Nanobody mutants against an AcrR family regulator

The target is an AcrR family transcriptional regulator from Actinomycetes: MSEVTTKERITAAATYLLTEHGAAGVSMRKVAAAVGITPMAIYQYFPDREALLNAVADAAFAELVRRWEAADRPVEADARLREMLVDHVDFALAQPRLYDYMFTARRDQARKFPADFEARKSPTFNLVADAVSAGIDQELFRGDQDIWETSLIFAALLHGLIQLHHGDRIGMPEPAFRALCLRLGERMIDELRV

The starting nanobody, numbered sequentially along its chain: EVQLLESGGGEVQPGGSLRLSCAASGFTVGNALMSWYRQAPGKQREWVSTIDTVGGADYAESVKGRFTISRDNAKNTLYLQMSSLRAEDTAVYYCATFQVSSRGSTVKVSRYWGQGTLVTVKP

Predicted complex (target, then binder):
Amino acid sequence: MSEVTTKERITAAATYLLTEHGAAGVSMRKVAAAVGITPMAIYQYFPDREALLNAVADAAFAELVRRWEAADRPVEADARLREMLVDHVDFALAQPRLYDYMFTARRDQARKFPADFEARKSPTFNLVADAVSAGIDQELFRGDQDIWETSLIFAALLHGLIQLHHGDRIGMPEPAFRALCLRLGERMIDELRV
Amino acid sequence: EVQLLESGGGEVQPGGSLRLSCAASGFTVGNALMSWYRQAPGKQREWVSTIDTVGGADYAESVKGRFTISRDNAKNTLYLQMSSLRAEDTAVYYCATFQVSSRGSTVKVSRYWGQGTLVTVKP
Repeated sequence: MSEVTTKERITAAATYLLTEHGAAGVSMRKVAAAVGITPMAIYQYFPDREALLNAVADAAFAELVRRWEAADRPVEADARLREMLVDHVDFALAQPRLYDYMFTARRDQARKFPADFEARKSPTFNLVADAVSAGIDQELFRGDQDIWETSLIFAALLHGLIQLHHGDRIGMPEPAFRALCLRLGERMIDELRV
Repeated sequence: EVQLLESGGGEVQPGGSLRLSCAASGFTVGNALMSWYRQAPGKQREWVSTIDTVGGADYAESVKGRFTISRDNAKNTLYLQMSSLRAEDTAVYYCATFQVSSRGSTVKVSRYWGQGTLVTVKP
């Protein structure tokens, strides 16, 4: 069975509209129009707008993980964290409205630190945590670190920098901003090293 | 084959009005989510307005109250009535739509744009 379902088409249309217009620009009527179904029919697939947008977020998180896993990544954990920083910044700059919905917007189903992350409910957070854990196992990083708090530090640094950039609070061209993110991320990786 | 052709652009004085048209072929305008976008020199393309299949219209805050999106299903044509034009409305205006389809096991989102029509509002 390789055919795309109506639910998948609905999610793709909502993702496109969110990317183009932000979460506020997504309505059940617009999504139904985009996939060629009636406004009433869309509710057979999603009970409300929030359920649809949560499916968009879940699909976006899964796609980030899929792209990460499809590439040939370094064995060394510090090099992997560096590549994760680059990928994260690339995504945030390429799709700022989707990024904002995934990581910044208040959502009922957003994962909550610490319990949801310790239960491995965030696929992208798991990638960071696994790299930190691998670095400890490889003796690249000190063993006296809480893996989940360490991973939260990286997330907080990147979210903070990205929000400052999107709010026009960082006065530099995009290539310089990317270089800044990498430099600051490298300083955090250095703090982990043996 | 989806085609979109804009017309109706031109020069206008501040406070003036223009009506843009977008003739569509290869699909039925009334069955699609139709949008107008614009791109000022040196700026990114920005969304202006969208009309859904039941006539519900949405507008960017910068044009709300001054622009009206509409369509004529018999002519398969989308319109943008612009009034109270300002210098900052100077841009190339694009008609756009997208379609969600399947290819085997993957979803494909296809975007279609017209060539654009230039609106110049004198300073």

All structures and outcomes here come from computation, and none is measured in the laboratory.

1. What does L33D do to the starting binder, whose L33 in CDR1 rests against target L17, K30 and A33? Predicted binding is greatly reduced, and the starting design remains the current lead. The mutant cannot be placed reliably on the target, probably because a charged carboxylate is costly to bury where leucine meets nonpolar atoms.

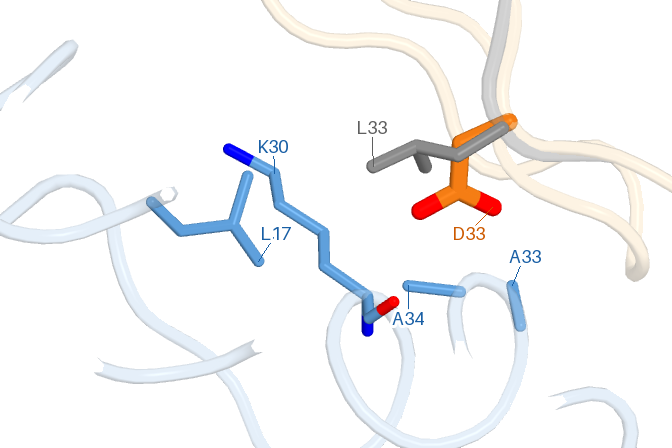
L33D is overlaid on the earlier pose near L17, K30, A33 and A34, with the old side chain gray, the new one orange and target residues blue. Each close-up shows one of several predicted models, with close polar atoms joined by dashes; a bond that most other predictions lack is treated as absent in the text.

2. How does T53K+G104H fare, given that binder T53 in CDR2 lies against target A33 and G104 in CDR3 grazes target S2, E3 and V4? The pair sharply reduces predicted binding and is dropped. No dependable arrangement emerges. Both replacements add bulk, so either could crowd the interface.

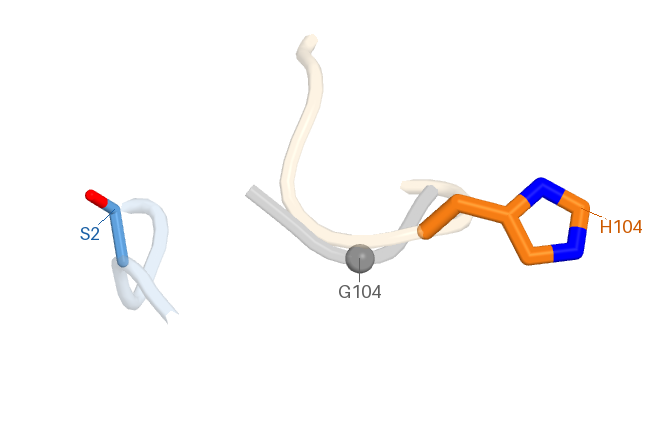
G104H is shown beside target S2.

3. Binder V54 in CDR2 skims target R29, G104 lies by the target's N-terminus, and R111 in CDR3 contacts target Y16 and forms a salt bridge with E20. What follows from V54W+G104Y+R111Y? Predicted binding is much reduced, so the current lead stays. The new contacts are uncertain. Tyrosine cannot keep the salt bridge, though any of the three added aromatic groups might also fit poorly.

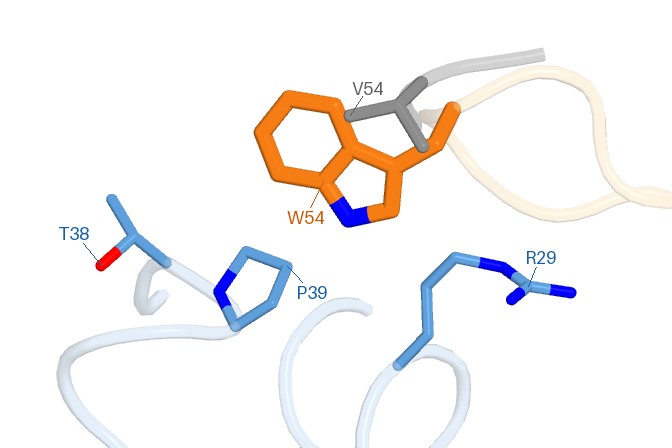
V54W appears with target R29, T38 and P39.

4. What is the effect of D52W+V100Y, where binder D52 in CDR2 brushes target R29 and A33, and V100 in CDR3 sits against target R9, A13 and V35? A large reduction in predicted binding rules this mutant out. Its position on the target is unresolved, and one or both aromatic side chains may be too big for the space.

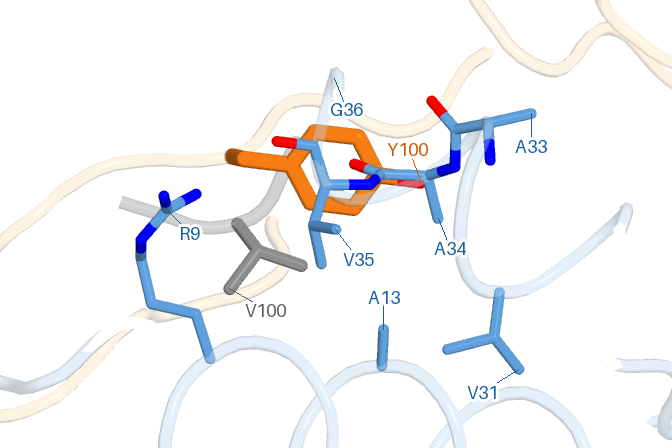
V100Y is overlaid on the earlier pose near target R9, A13 and V35.

5. What happens when L33Q puts a neutral amide in place of the binder leucine touching target L17, K30 and A33? Predicted binding is strongly reduced, and leucine stays. No trustworthy complex is obtained. Since aspartate behaves similarly, the likely problem is polarity in a hydrophobic contact, with or without a charge.

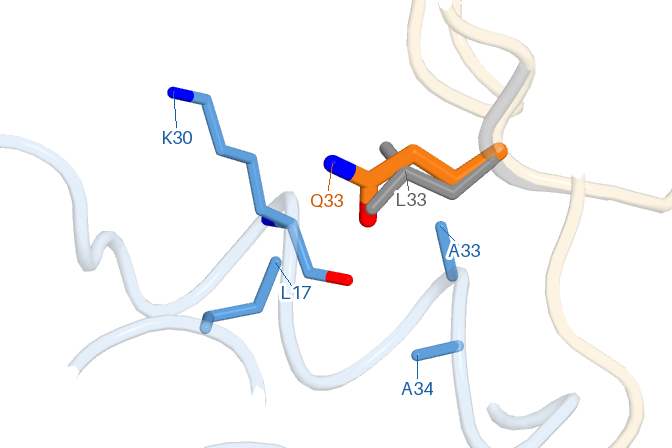
L33Q is set in the earlier pose among target L17, K30, A33 and A34.

6. Binder N31 in CDR1 just reaches target A33, while binder T53 presses against it. How does N31Y+T53S compare? Predicted binding is improved, and this mutant becomes the current lead. Y31 grazes target A33, and S53 lightly touches target A33 and P39. Binder framework residue Y37 loses its hydrogen bonds to target E20 and H21. These contacts do not explain the gain, and neither replacement can be credited alone.

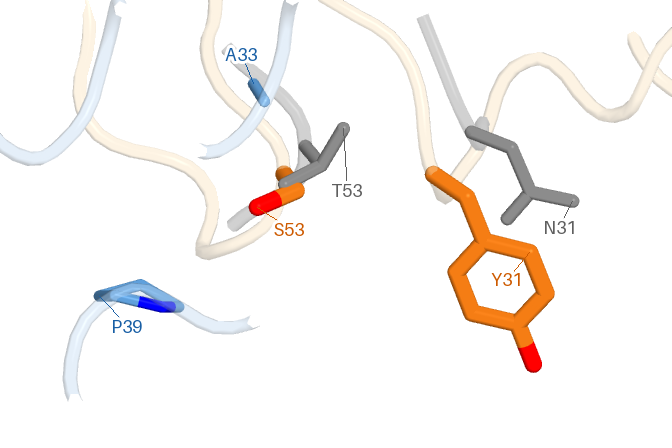
N31Y+T53S is shown with target A33 and P39.

7. In this new background, binder L33 still meets target L17, K30 and A33. What does L33D do here? Predicted binding is again greatly reduced, and the replacement is discarded. With no credible placement of the mutant, the simplest reading is that burying a charge remains costly despite the nearby changes.

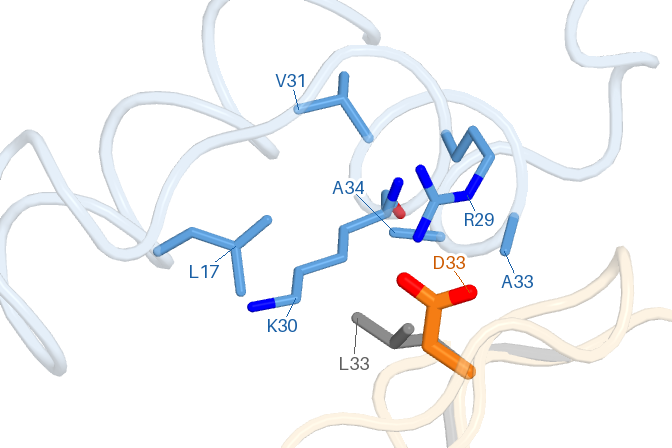
L33D is overlaid on the earlier pose beside target L17, K30, A33 and A34.

8. Binder Y31 grazes target A33, V54 now rests on target P39, and R111 engages target Y16 and E20. What comes of Y31S+V54S+R111Q? Predicted binding is heavily reduced, leaving the current lead in place. The mutant's contacts cannot be assigned. Serine offers less nonpolar surface than valine and glutamine lacks arginine's charge, so either loss could contribute.

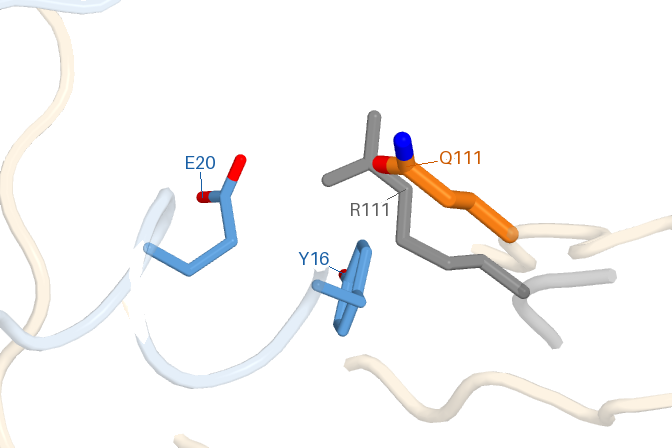
R111Q appears beside target Y16 and E20.

9. How does the binder respond to F98L, which replaces a CDR3 ring lying against target A13, Y16, L17 and A34? Predicted binding is improved, and F98L joins the current lead. L98 keeps all those contacts except A13. Binder Y37 regains its hydrogen bond to target E20 and V109 gains target A12, while V100 loses target A13 and V107 loses target E8. A smaller hydrophobic side chain may let the binder settle more comfortably against the helices.

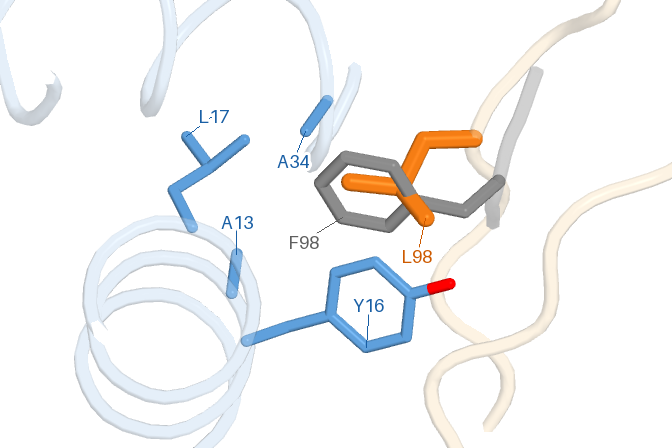
F98L is shown among target A13, Y16, L17 and A34.

10. Binder L33 now contacts target L17, K30, A33 and A34, and S102 in CDR3 lies against target V4. What does L33W+S102V bring? It reduces predicted binding by a wide margin and is not kept. The binder adopts a different pose, with W33 on target A13, Y16 and A34, and V102 on target E8, T11 and A12. Tryptophan may be too large for leucine's site, although valine could also drive the shift.

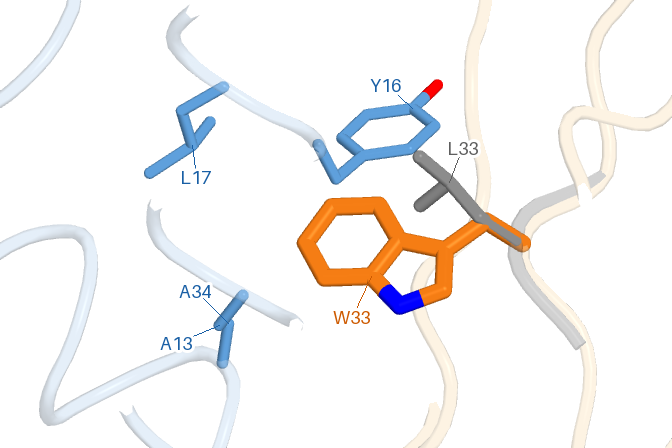
L33W is shown near target A13, Y16, L17 and A34, with the old binder overlaid on the new pose.

11. What about L33W+Q99F+V109F? Binder L33 sits on target L17, K30, A33 and A34, while in CDR3, Q99 brushes target A34 and V109 meets target A12 and Y16. Predicted binding is severely reduced, and the current lead stands. No clear binding mode results. All three side chains grow, which suggests crowding against the target's helices.

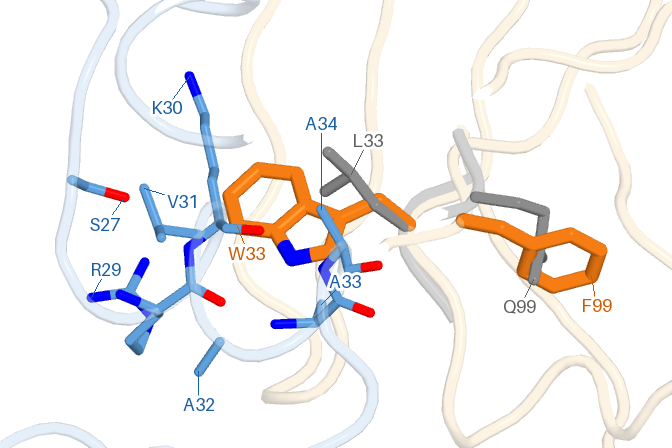
L33W+Q99F is set in the earlier pose near target K30, A33 and A34.

12. Binder S53 skims target A33 and P39, L98 contacts target Y16, L17 and A34, and V107 in CDR3 rests on target V4, R9 and A12. How does S53E+L98T+V107I fare? Predicted binding is greatly reduced, so none is retained. The geometry is uncertain. Threonine may weaken the hydrophobic contact at 98, but the new charge at 53 or extra bulk at 107 could matter too.

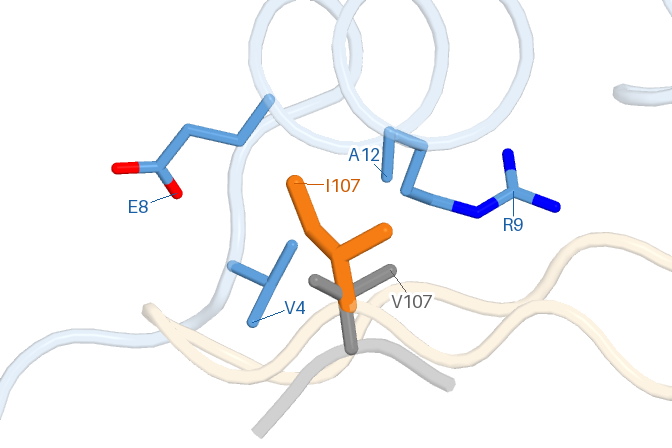
V107I is overlaid on the earlier pose beside target V4, E8, R9 and A12.

13. What results from L33N+G104L+R111G? Binder L33 occupies its site by target L17 and A33, G104 now shares a backbone hydrogen bond with target V4, and R111 meets target Y16 and E20. The reduction in predicted binding is large, and the mutant is set aside. It has no reliable pose. Plausible causes include polarity at 33, lost backbone freedom at 104 and the missing salt bridge at 111.

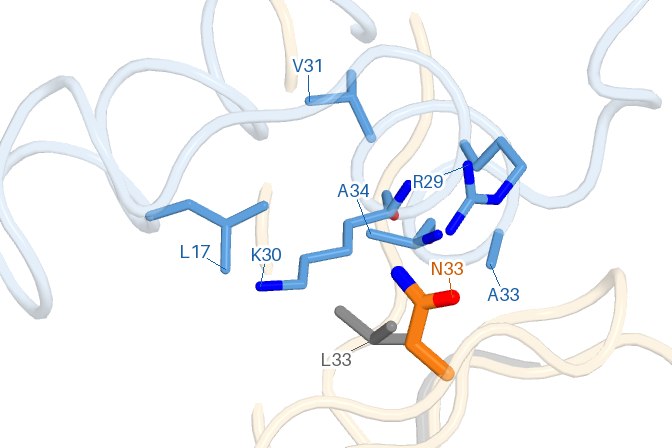
L33N is set in the earlier pose among target L17, K30, A33 and A34.

14. Binder Y31 lightly touches target A33 and G36, S53 grazes target A33 and P39, and S110 in CDR3 has no consistent target contact. What does Y31N+S53G+S110K do? Predicted binding is improved, making this the current lead. The restored N31 keeps the same light contacts, G53 brushes only target A33, and K110 still has no regular partner. The contacts leave the improvement unexplained, and the three effects cannot be separated.

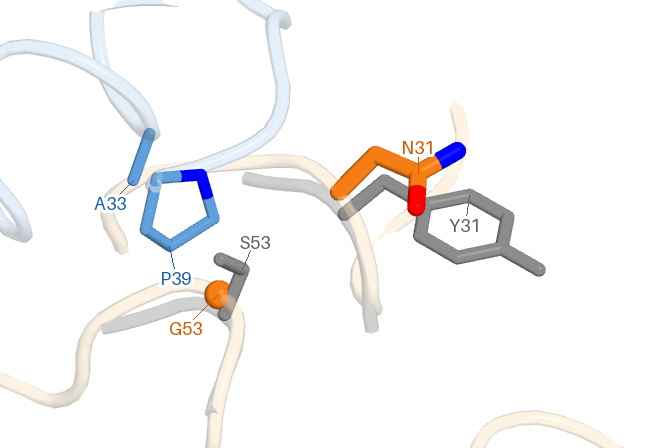
Y31N+S53G appears with target A33 and P39.

15. How does A32I+L98W+V107L compare, when binder A32 in CDR1 just reaches target A33, L98 lies on target Y16, L17 and A34, and V107 meets target V4, R9 and A12? Predicted binding is sharply reduced, and the current lead is kept. The mutant cannot be positioned with confidence. Excess bulk at 98 would fit leucine's advantage over phenylalanine, but the other two side chains also grow.

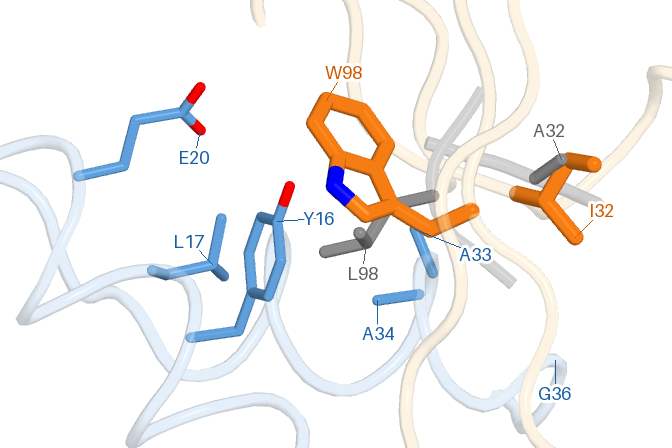
A32I+L98W is overlaid on the earlier pose near target Y16, L17, A33 and A34.

16. Binder L98 contacts target Y16, L17 and A34, V100 rests on target R9 and V35, and R111 engages target Y16 and E20. What follows from L98P+V100Y+R111K? Predicted binding is much reduced, and the replacements are dropped. No dependable complex emerges. Proline may distort the backbone, tyrosine may crowd its site, and lysine, though positive, may not reproduce arginine's reach and flat shape.

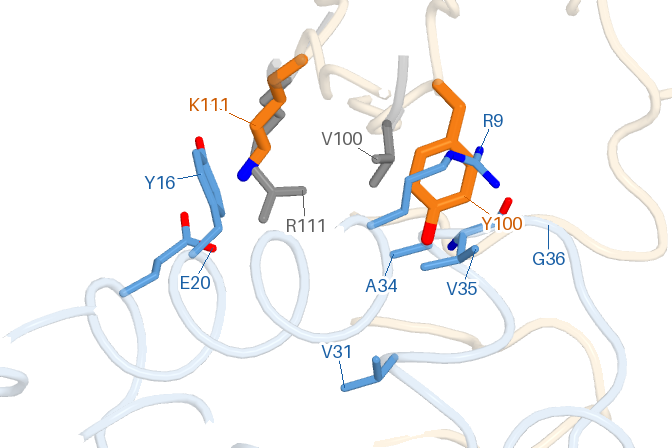
V100Y+R111K is set in the earlier pose near target R9, Y16, E20 and V35.

The best design overall is mutant 14, which differs from the start by T53G+F98L+S110K. Its predicted binding is greatly improved over the start, and its interface is modelled with moderate confidence.

Its sequence is: EVQLLESGGGEVQPGGSLRLSCAASGFTVGNALMSWYRQAPGKQREWVSTIDGVGGADYAESVKGRFTISRDNAKNTLYLQMSSLRAEDTAVYYCATLQVSSRGSTVKVKRYWGQGTLVTVKP

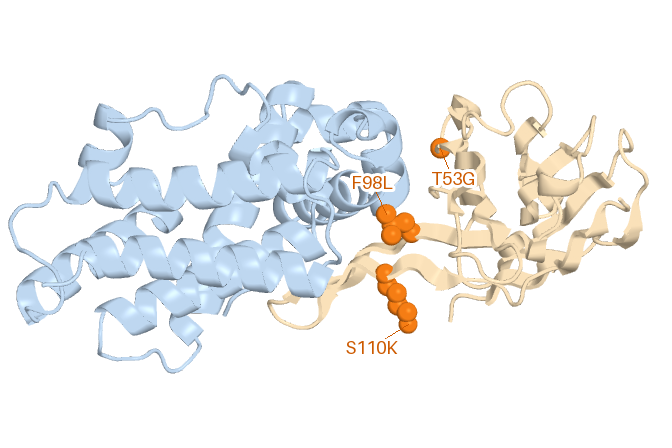
The whole complex shows the target in pale blue and the binder in pale orange, with side chains that differ from the start as orange spheres.

Against this target, the predictions favor medium-sized hydrophobic side chains on the helical patch around target Y16, L17, A33 and A34. Leucine is the best residue tried at binder positions 33 and 98, and both preferences rest on single replacements. Binder V100, V107 and V109 extend the contact across target V4, R9, A12, Y16 and V35, while binder V54 rests on target R29 and P39, and framework W47 on target H21.

Around this patch, the best design keeps salt bridges from binder D58 to target K30 and from binder R111 to target E20, plus a hydrogen bond from binder Y37 to that same glutamate. Smaller residues at binder position 53 accompany two improvements, though always alongside other changes. The predictions argue most directly against polar or charged residues at binder position 33. Less directly, because these changes come in combinations, they disfavor replacing R111 or G104 and placing large aromatic groups where the binder uses leucine or valine.